Minibinder design against a Micrococcaceae helix-turn-helix protein

The site on this helix-turn-helix domain-containing protein from Micrococcaceae posed a problem of mixed chemistry. Leucine, valine and aromatic side chains lay among arginines and stretches of loop backbone, so a binder had to cover greasy surface while accommodating positive charge and polar groups.

Target sequence: MLGVNALRTSILRYLALHPEGATSGAIGRDLDVDYRTVWRYLKEIETQGGVTSEQAEGKGQSDRWRVYKLNVDAREEAIQTYLKFLRGS

Starting binder, 69 residues: QSLKEEIREAFKKLESLVEEYQKNGTSTKKIRKQLNYIADLIGEEYGESLKSEFIFAADFFLVDLELQQ

Predicted structure:
């Protein structure tokens, strides 16, 4: 697992500002980053529960059409986990 | 100085950096570096699983902090 890095944080920030969701292609274009790199981060974050994804309505099964959204419950849990670490638990 | 004490001190430094950022900062770069340092210490003291949990939480902490500005 990669540490906290600027690109990973930027992807999460982007999704926080776009509650309707975004594809890896849209994120890559807006952040000026290779969409395949974005997609790898999104898969990792999704495995951890930080984002969710759905296949876009009326589109095929290709990953390029997958829409990612921030998992708001995971965001709230992460804040509580951080407070736990801050207190030295 | 034990590793647990080093972690505790690293969190105090983090709090100081966050306060500085909230008052006058334009970049979270110092905070990100400190978070990665803490993550390394947690990995060394408590193992890779807890390090991963901390990094996950740190990501969201940084997003929230940046959106407050």

All structures were computed, and every effect on binding described here is a prediction drawn from them, not a measurement. Each mutant was made from the best design so far, called the incumbent, and compared with it. Replacements were always in the binder.

Mutant 1. F to E at position 60, in helix 3, replaced a ring that lay against the target's G50, L70, R75 and A78. With glutamate introduced, binding was predicted to weaken, and the starting design stayed. The complex could not be modelled with confidence. Burying a charge in a mostly nonpolar patch was probably costly, even with R75 nearby.

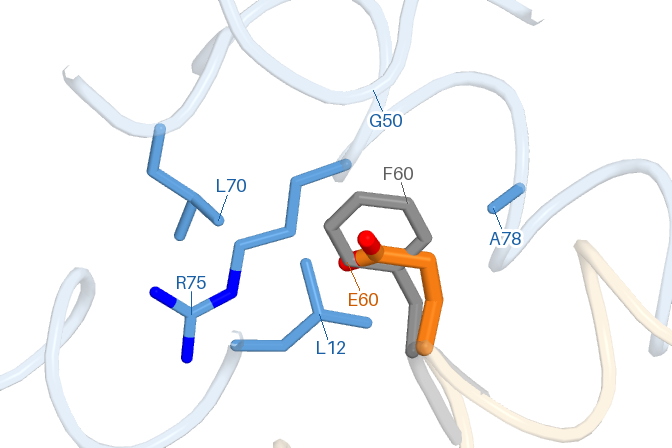
F to E at position 60, overlaid on the earlier design's pose near L12, G50, L70, R75 and A78, with the old side chain gray, the new one orange and target residues blue. The close-ups each come from a single predicted structure, whose polar contacts are dashed; the text follows the consensus of the predictions, so the two can differ.

Mutant 2. A to S at position 58, in helix 3, altered a residue that only grazed the target's V4. Predicted binding strength seemed level with the incumbent's, and the replacement was not kept. Serine grazed V4 too, suggesting that one small side chain served about as well as another.

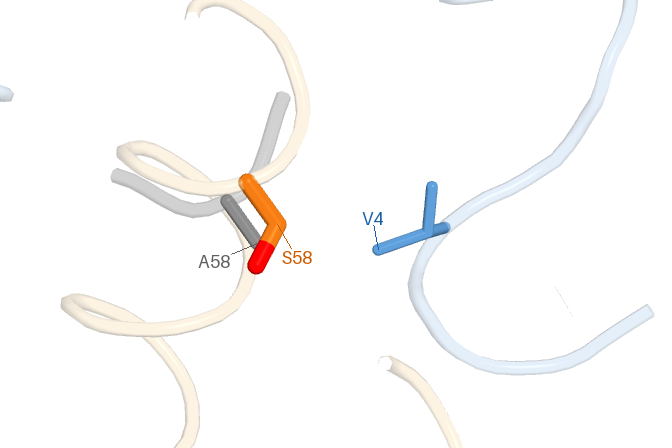
A to S at position 58, beside target V4.

Mutant 3. F to N at position 60 again removed the ring from the target's G50, L70, R75 and A78. The computed affinity trailed the incumbent's, and no reliable pose emerged. Asparagine is neutral, so charge alone could not account for both results at this position. Loss of the large nonpolar surface was the likelier common cause.

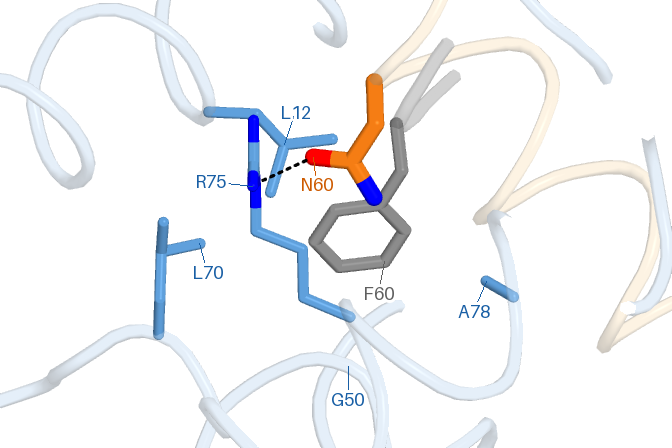
F to N at position 60, with target L12, G50, L70, R75 and A78.

Mutant 4. R to M at position 32, in helix 2, changed a side chain resting on the target's V4, N5 and A6. Binding was expected to stay about the same, and arginine was retained. Methionine covered the same residues, while binder L62 picked up target T9. The position seemed to use the length of its side chain more than the charge.

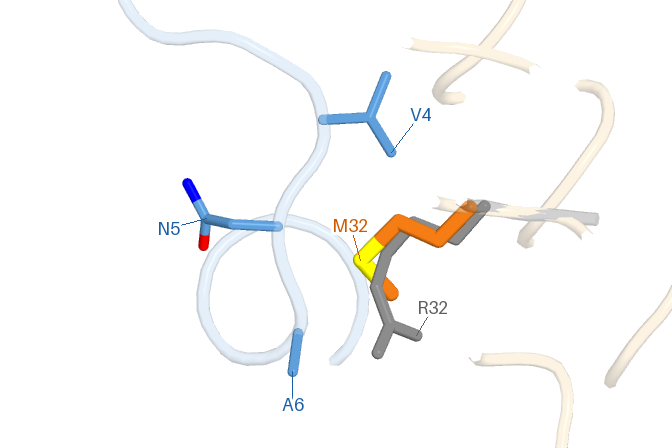
R to M at position 32, with target V4, N5 and A6.

Mutant 5. F to Q at position 11, in helix 1, took away a ring that touched the target's F85 and L86. Modelled binding strength appeared level with the incumbent's, so phenylalanine stayed. Glutamine lost F85 but still reached L86. Binder I42, L50 and F54 also met F85 in the starting design, which may have cushioned the loss.

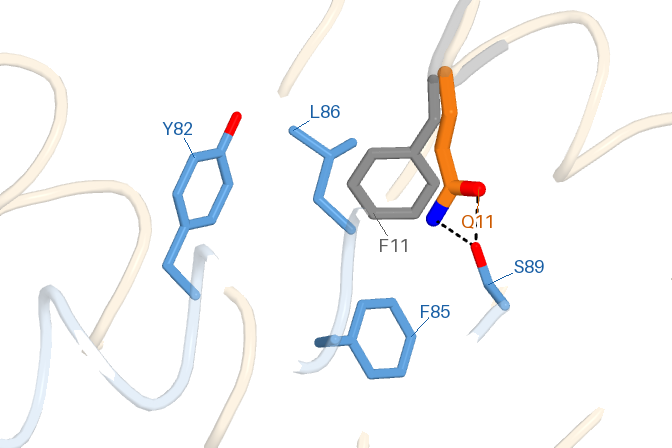
F to Q at position 11, with target Y82, F85, L86 and S89.

Mutant 6. E to M at position 66, in helix 3, replaced a glutamate that lay along the target's R13 and formed a salt bridge with it. The predicted affinity roughly equalled the incumbent's, and the mutant was set aside. Methionine still lay along R13, and binder L62 gained target T9. Nonpolar contact with the arginine may have offset the lost charge pair.

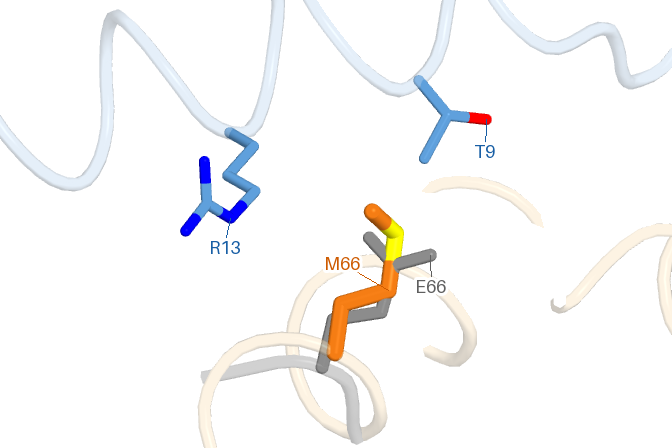
E to M at position 66, with target T9 and R13.

Mutant 7. V to A at position 63, in helix 3, trimmed a side chain set against the target's L12 and R13. Binding was predicted to improve, and this mutant became the incumbent. Alanine kept those contacts, while binder F60 reached target L12 and binder L62 reached T9. Removing the branched side chain probably let helix 3 settle closer to the target.

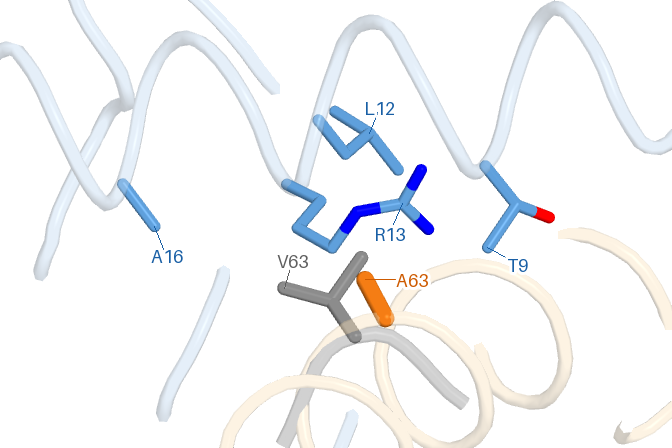
V to A at position 63, with target T9, L12, R13 and A16.

Mutant 8. D to K at position 64, in helix 3, reversed the charge of a residue salt-bridged to the target's R75. Computed binding strength seemed lower than the incumbent's, and aspartate stayed. Lysine merely brushed target I79. Binder F11 gained Y82, but binder R32, A57 and A63 lost N5, Y82 and L12, respectively. Exchanging attraction to R75 for repulsion was the likely cause.

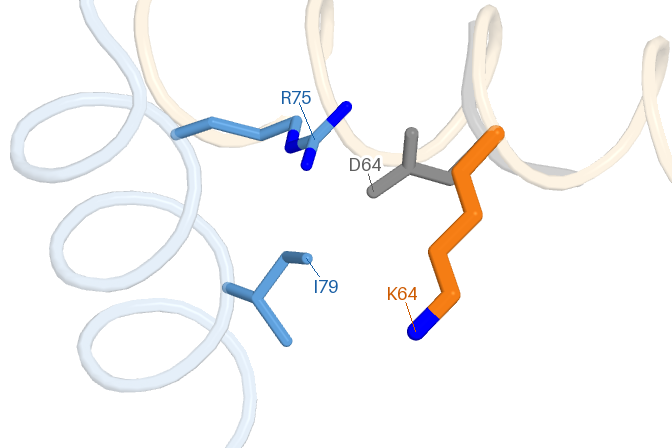
D to K at position 64, with target R75 and I79.

Mutant 9. A to K at position 63 put a long, positive side chain where alanine met the target's L12 and R13. The predicted affinity trailed the incumbent's by a wide margin, and the binder could not be placed with confidence. Lysine probably crowded a spot where even valine had seemed too large, and it brought like charge close to R13.

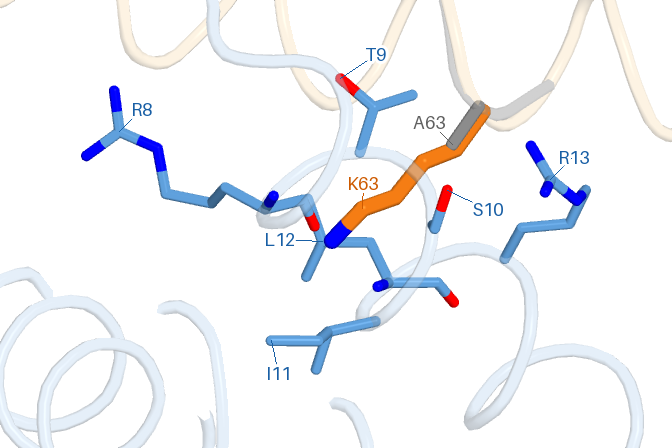
A to K at position 63, overlaid on the earlier design's pose beside the target stretch from R8 to R13.

Mutant 10. E to Y at position 15, in helix 1, changed a residue in contact with the target's L86. With tyrosine in place, binding was expected to weaken, and glutamate was kept. The ring touched L86 as well and found no new partner. The contacts did not explain the decline.

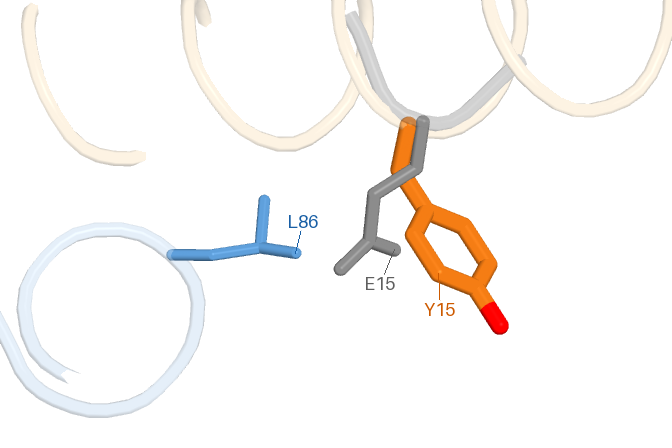
E to Y at position 15, beside target L86.

Mutant 11. I to M at position 55, in helix 3, replaced a branched side chain resting on the target's G3 and V4. Modelled binding strength appeared lower than the incumbent's, so isoleucine stayed. Methionine kept G3 and reached M1 but left V4. The stiffer isoleucine may have fitted this N-terminal loop more snugly.

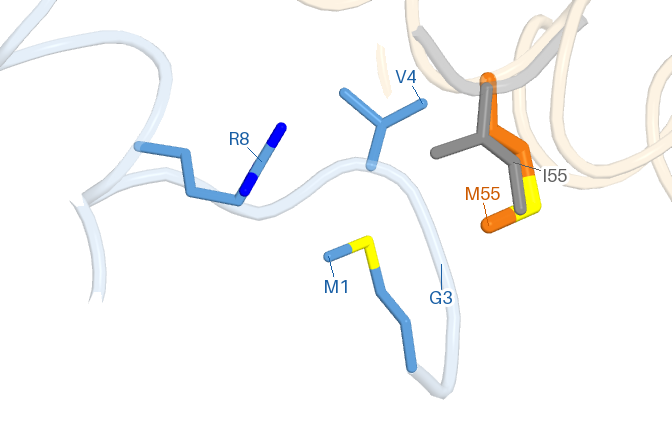
I to M at position 55, with target M1, G3, V4 and R8.

Mutant 12. N to R at position 36, in helix 2, removed an amide that touched the target's G3 and V4 and hydrogen-bonded to the V4 backbone. The computed affinity fell short of the incumbent's, and the mutant was dropped. Its pose was too uncertain to interpret. Arginine was plausibly too long to reproduce a close hydrogen bond to the main chain.

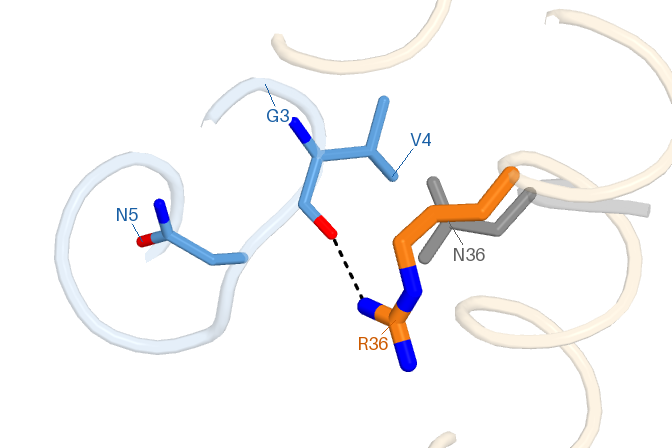
N to R at position 36, with target G3, V4 and N5.

Mutant 13. L to Q at position 62, in helix 3, made a residue touching the target's T9 more polar. Binding was predicted to weaken, and leucine remained. Glutamine still touched T9, so the contacts alone gave no explanation. Leucine may have been the better partner for the threonine's methyl group.

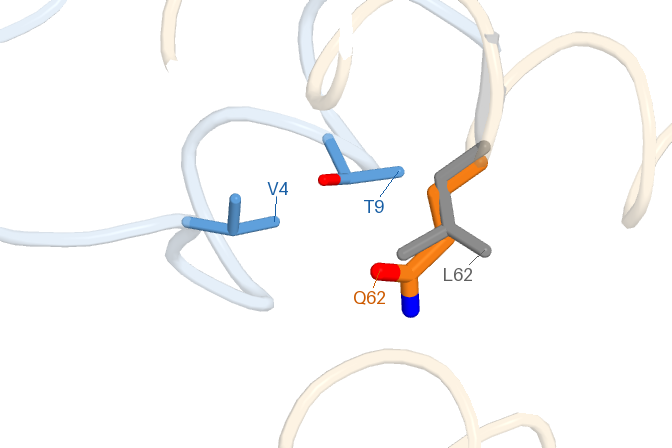
L to Q at position 62, with target V4 and T9.

Mutant 14. E to M at position 66 was tried again, now alongside A63, removing the glutamate that lay on and salt-bridged to the target's R13. Predicted binding strength seemed far higher than the incumbent's, and the mutant took its place. Methionine stayed against R13, binder L35 gained target V4, and binder D59 gained T9. The same replacement had been neutral with V63, so its benefit appeared to depend on alanine there, perhaps because a closer helix seated methionine better along the arginine's hydrocarbon stem.

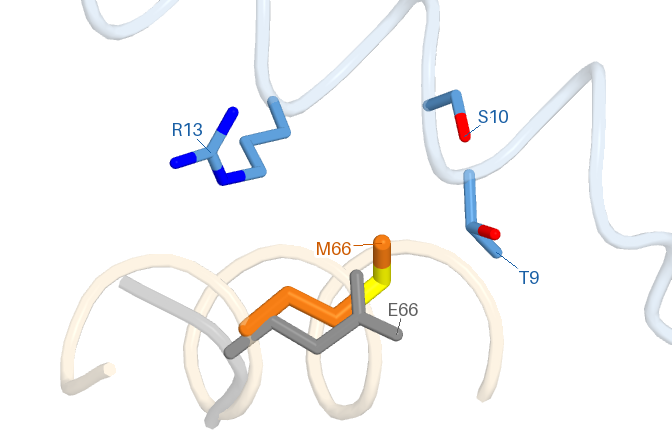
E to M at position 66, with target T9, S10 and R13.

Mutant 15. F to V at position 11 shortened a side chain that by then touched the target's Y82, F85, L86 and S89. The modelled affinity lagged far behind the incumbent's, and phenylalanine was retained. Valine held only L86, while binder R8 lost target S89 and binder E15 lost L86. Glutamine had been tolerated earlier, so either the ring had grown more important as its contacts spread, or short, branched valine suited this helical position especially poorly.

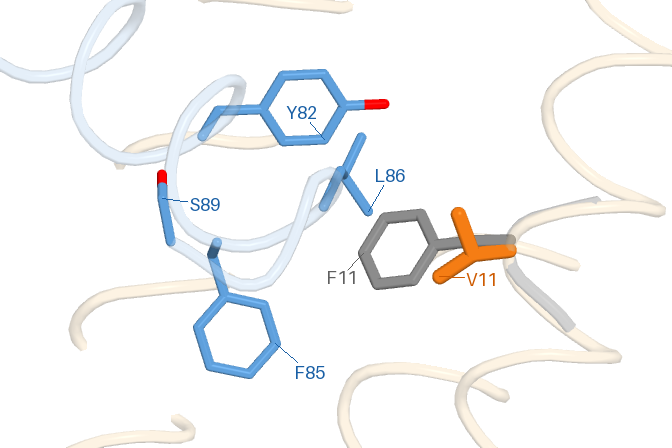
F to V at position 11, with target Y82, F85, L86 and S89.

Mutant 16. F to W at position 56, in helix 3, enlarged a ring lying on the target's Q48, G50 and A78. With tryptophan introduced, binding was predicted to improve greatly, and this became the incumbent. The indole kept Q48 and G50, left A78, and reached M1 and I45. Binder A57 lost A78, and binder F60 lost G50 and L70. The broader ring probably filled the space between the target's N-terminus and I45 well enough to outweigh those losses.

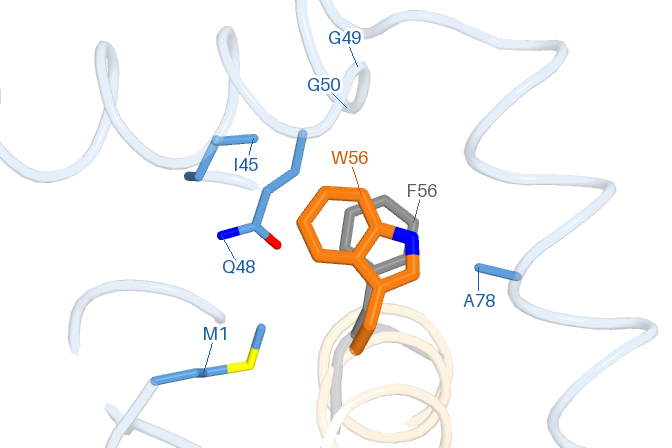
F to W at position 56, with target M1, I45, Q48, G49, G50 and A78.

Mutant 17. L to M at position 35, in helix 2, exchanged a nonpolar residue that touched the target's V4. Computed binding strength seemed level with the incumbent's, and leucine stayed. Methionine kept V4 and extended to Y82. Its greater flexibility may have cancelled the value of the added contact.

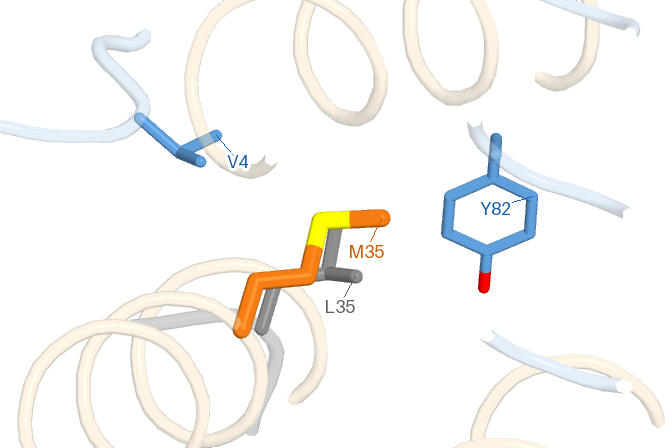
L to M at position 35, with target V4 and Y82.

Mutant 18. F to T at position 60 removed the ring, which now lay on the target's L12, R75 and A78. The predicted affinity trailed the incumbent's by a large margin, so phenylalanine stayed. Threonine touched R75, A78 and I79 but no longer reached L12. As with glutamate and asparagine, a smaller, more polar side chain apparently could not fill this space.

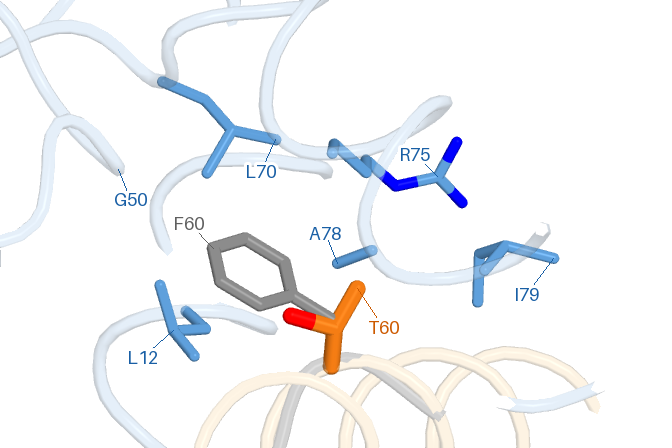
F to T at position 60, with target L12, G50, L70, R75, A78 and I79.

Mutant 19. A to F at position 58 placed a ring where alanine had only skimmed the target's V4 and Y82. Binding was expected to weaken sharply, and alanine was kept. Phenylalanine pressed on both residues, and binder I7 and Y46 gained F85 while A57 regained A78. However, binder F11, L14 and E15 lost S89, Y82 and L86, respectively. Since serine had been tolerated, bulk was the likely problem, perhaps shifting helix 1 against the target.

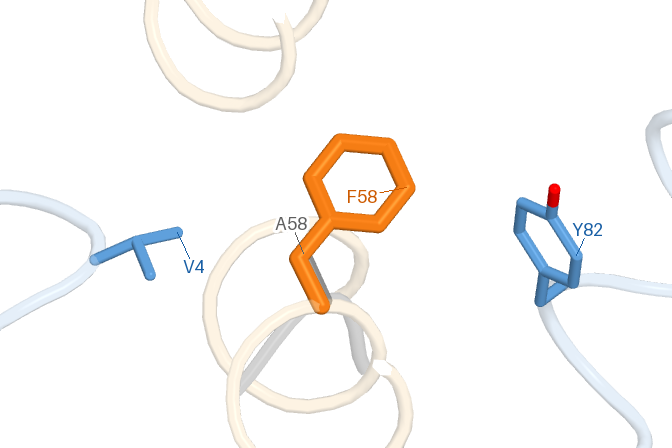
A to F at position 58, with target V4 and Y82.

The best design overall was mutant 16, which carried V to A at position 63, E to M at position 66 and F to W at position 56. Its interface was modelled with confidence, and it was predicted to bind far better than the starting design.

Final binder sequence: QSLKEEIREAFKKLESLVEEYQKNGTSTKKIRKQLNYIADLIGEEYGESLKSEFIWAADFFLADLMLQQ

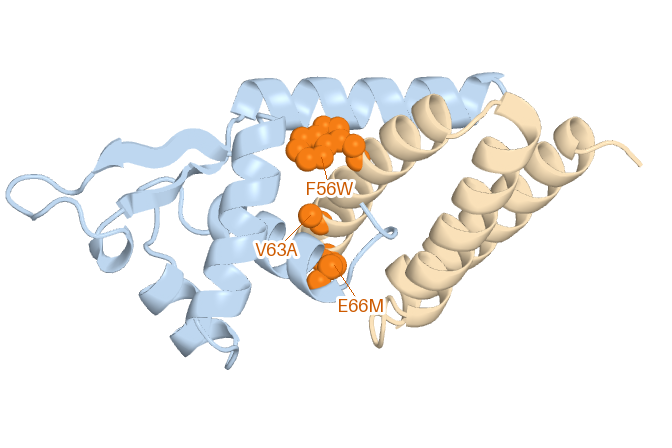
The final complex, with the target pale blue, the binder pale orange and the side chains that differ from the start shown as orange spheres.

The predictions favored a binder whose helix 3 carried most of the interface, with large rings and small residues in distinct places. Tryptophan suited position 56, against the target's M1, I45, Q48 and G50, and phenylalanine suited position 60, against L12, R75 and A78. Positions 58 and 63 were best left small. Isoleucine at 55 and leucine at 62 were preferred to the alternatives tried.

The target's arginines called for different partners. Binder D64 paired with R75, and D59 with R8, although position 59 was never varied. At R13 the models preferred methionine at position 66, but only once position 63 was alanine.

On either side, binder N36 hydrogen-bonded to the backbone of target V4, and F11 covered the target's Y82, F85 and L86. Positions 32 and 35 accepted methionine without predicted gain. The predictions argued against polar residues at 60 or 62, lysine at 63 or 64, arginine at 36, valine at 11, and rings at 15 or 58.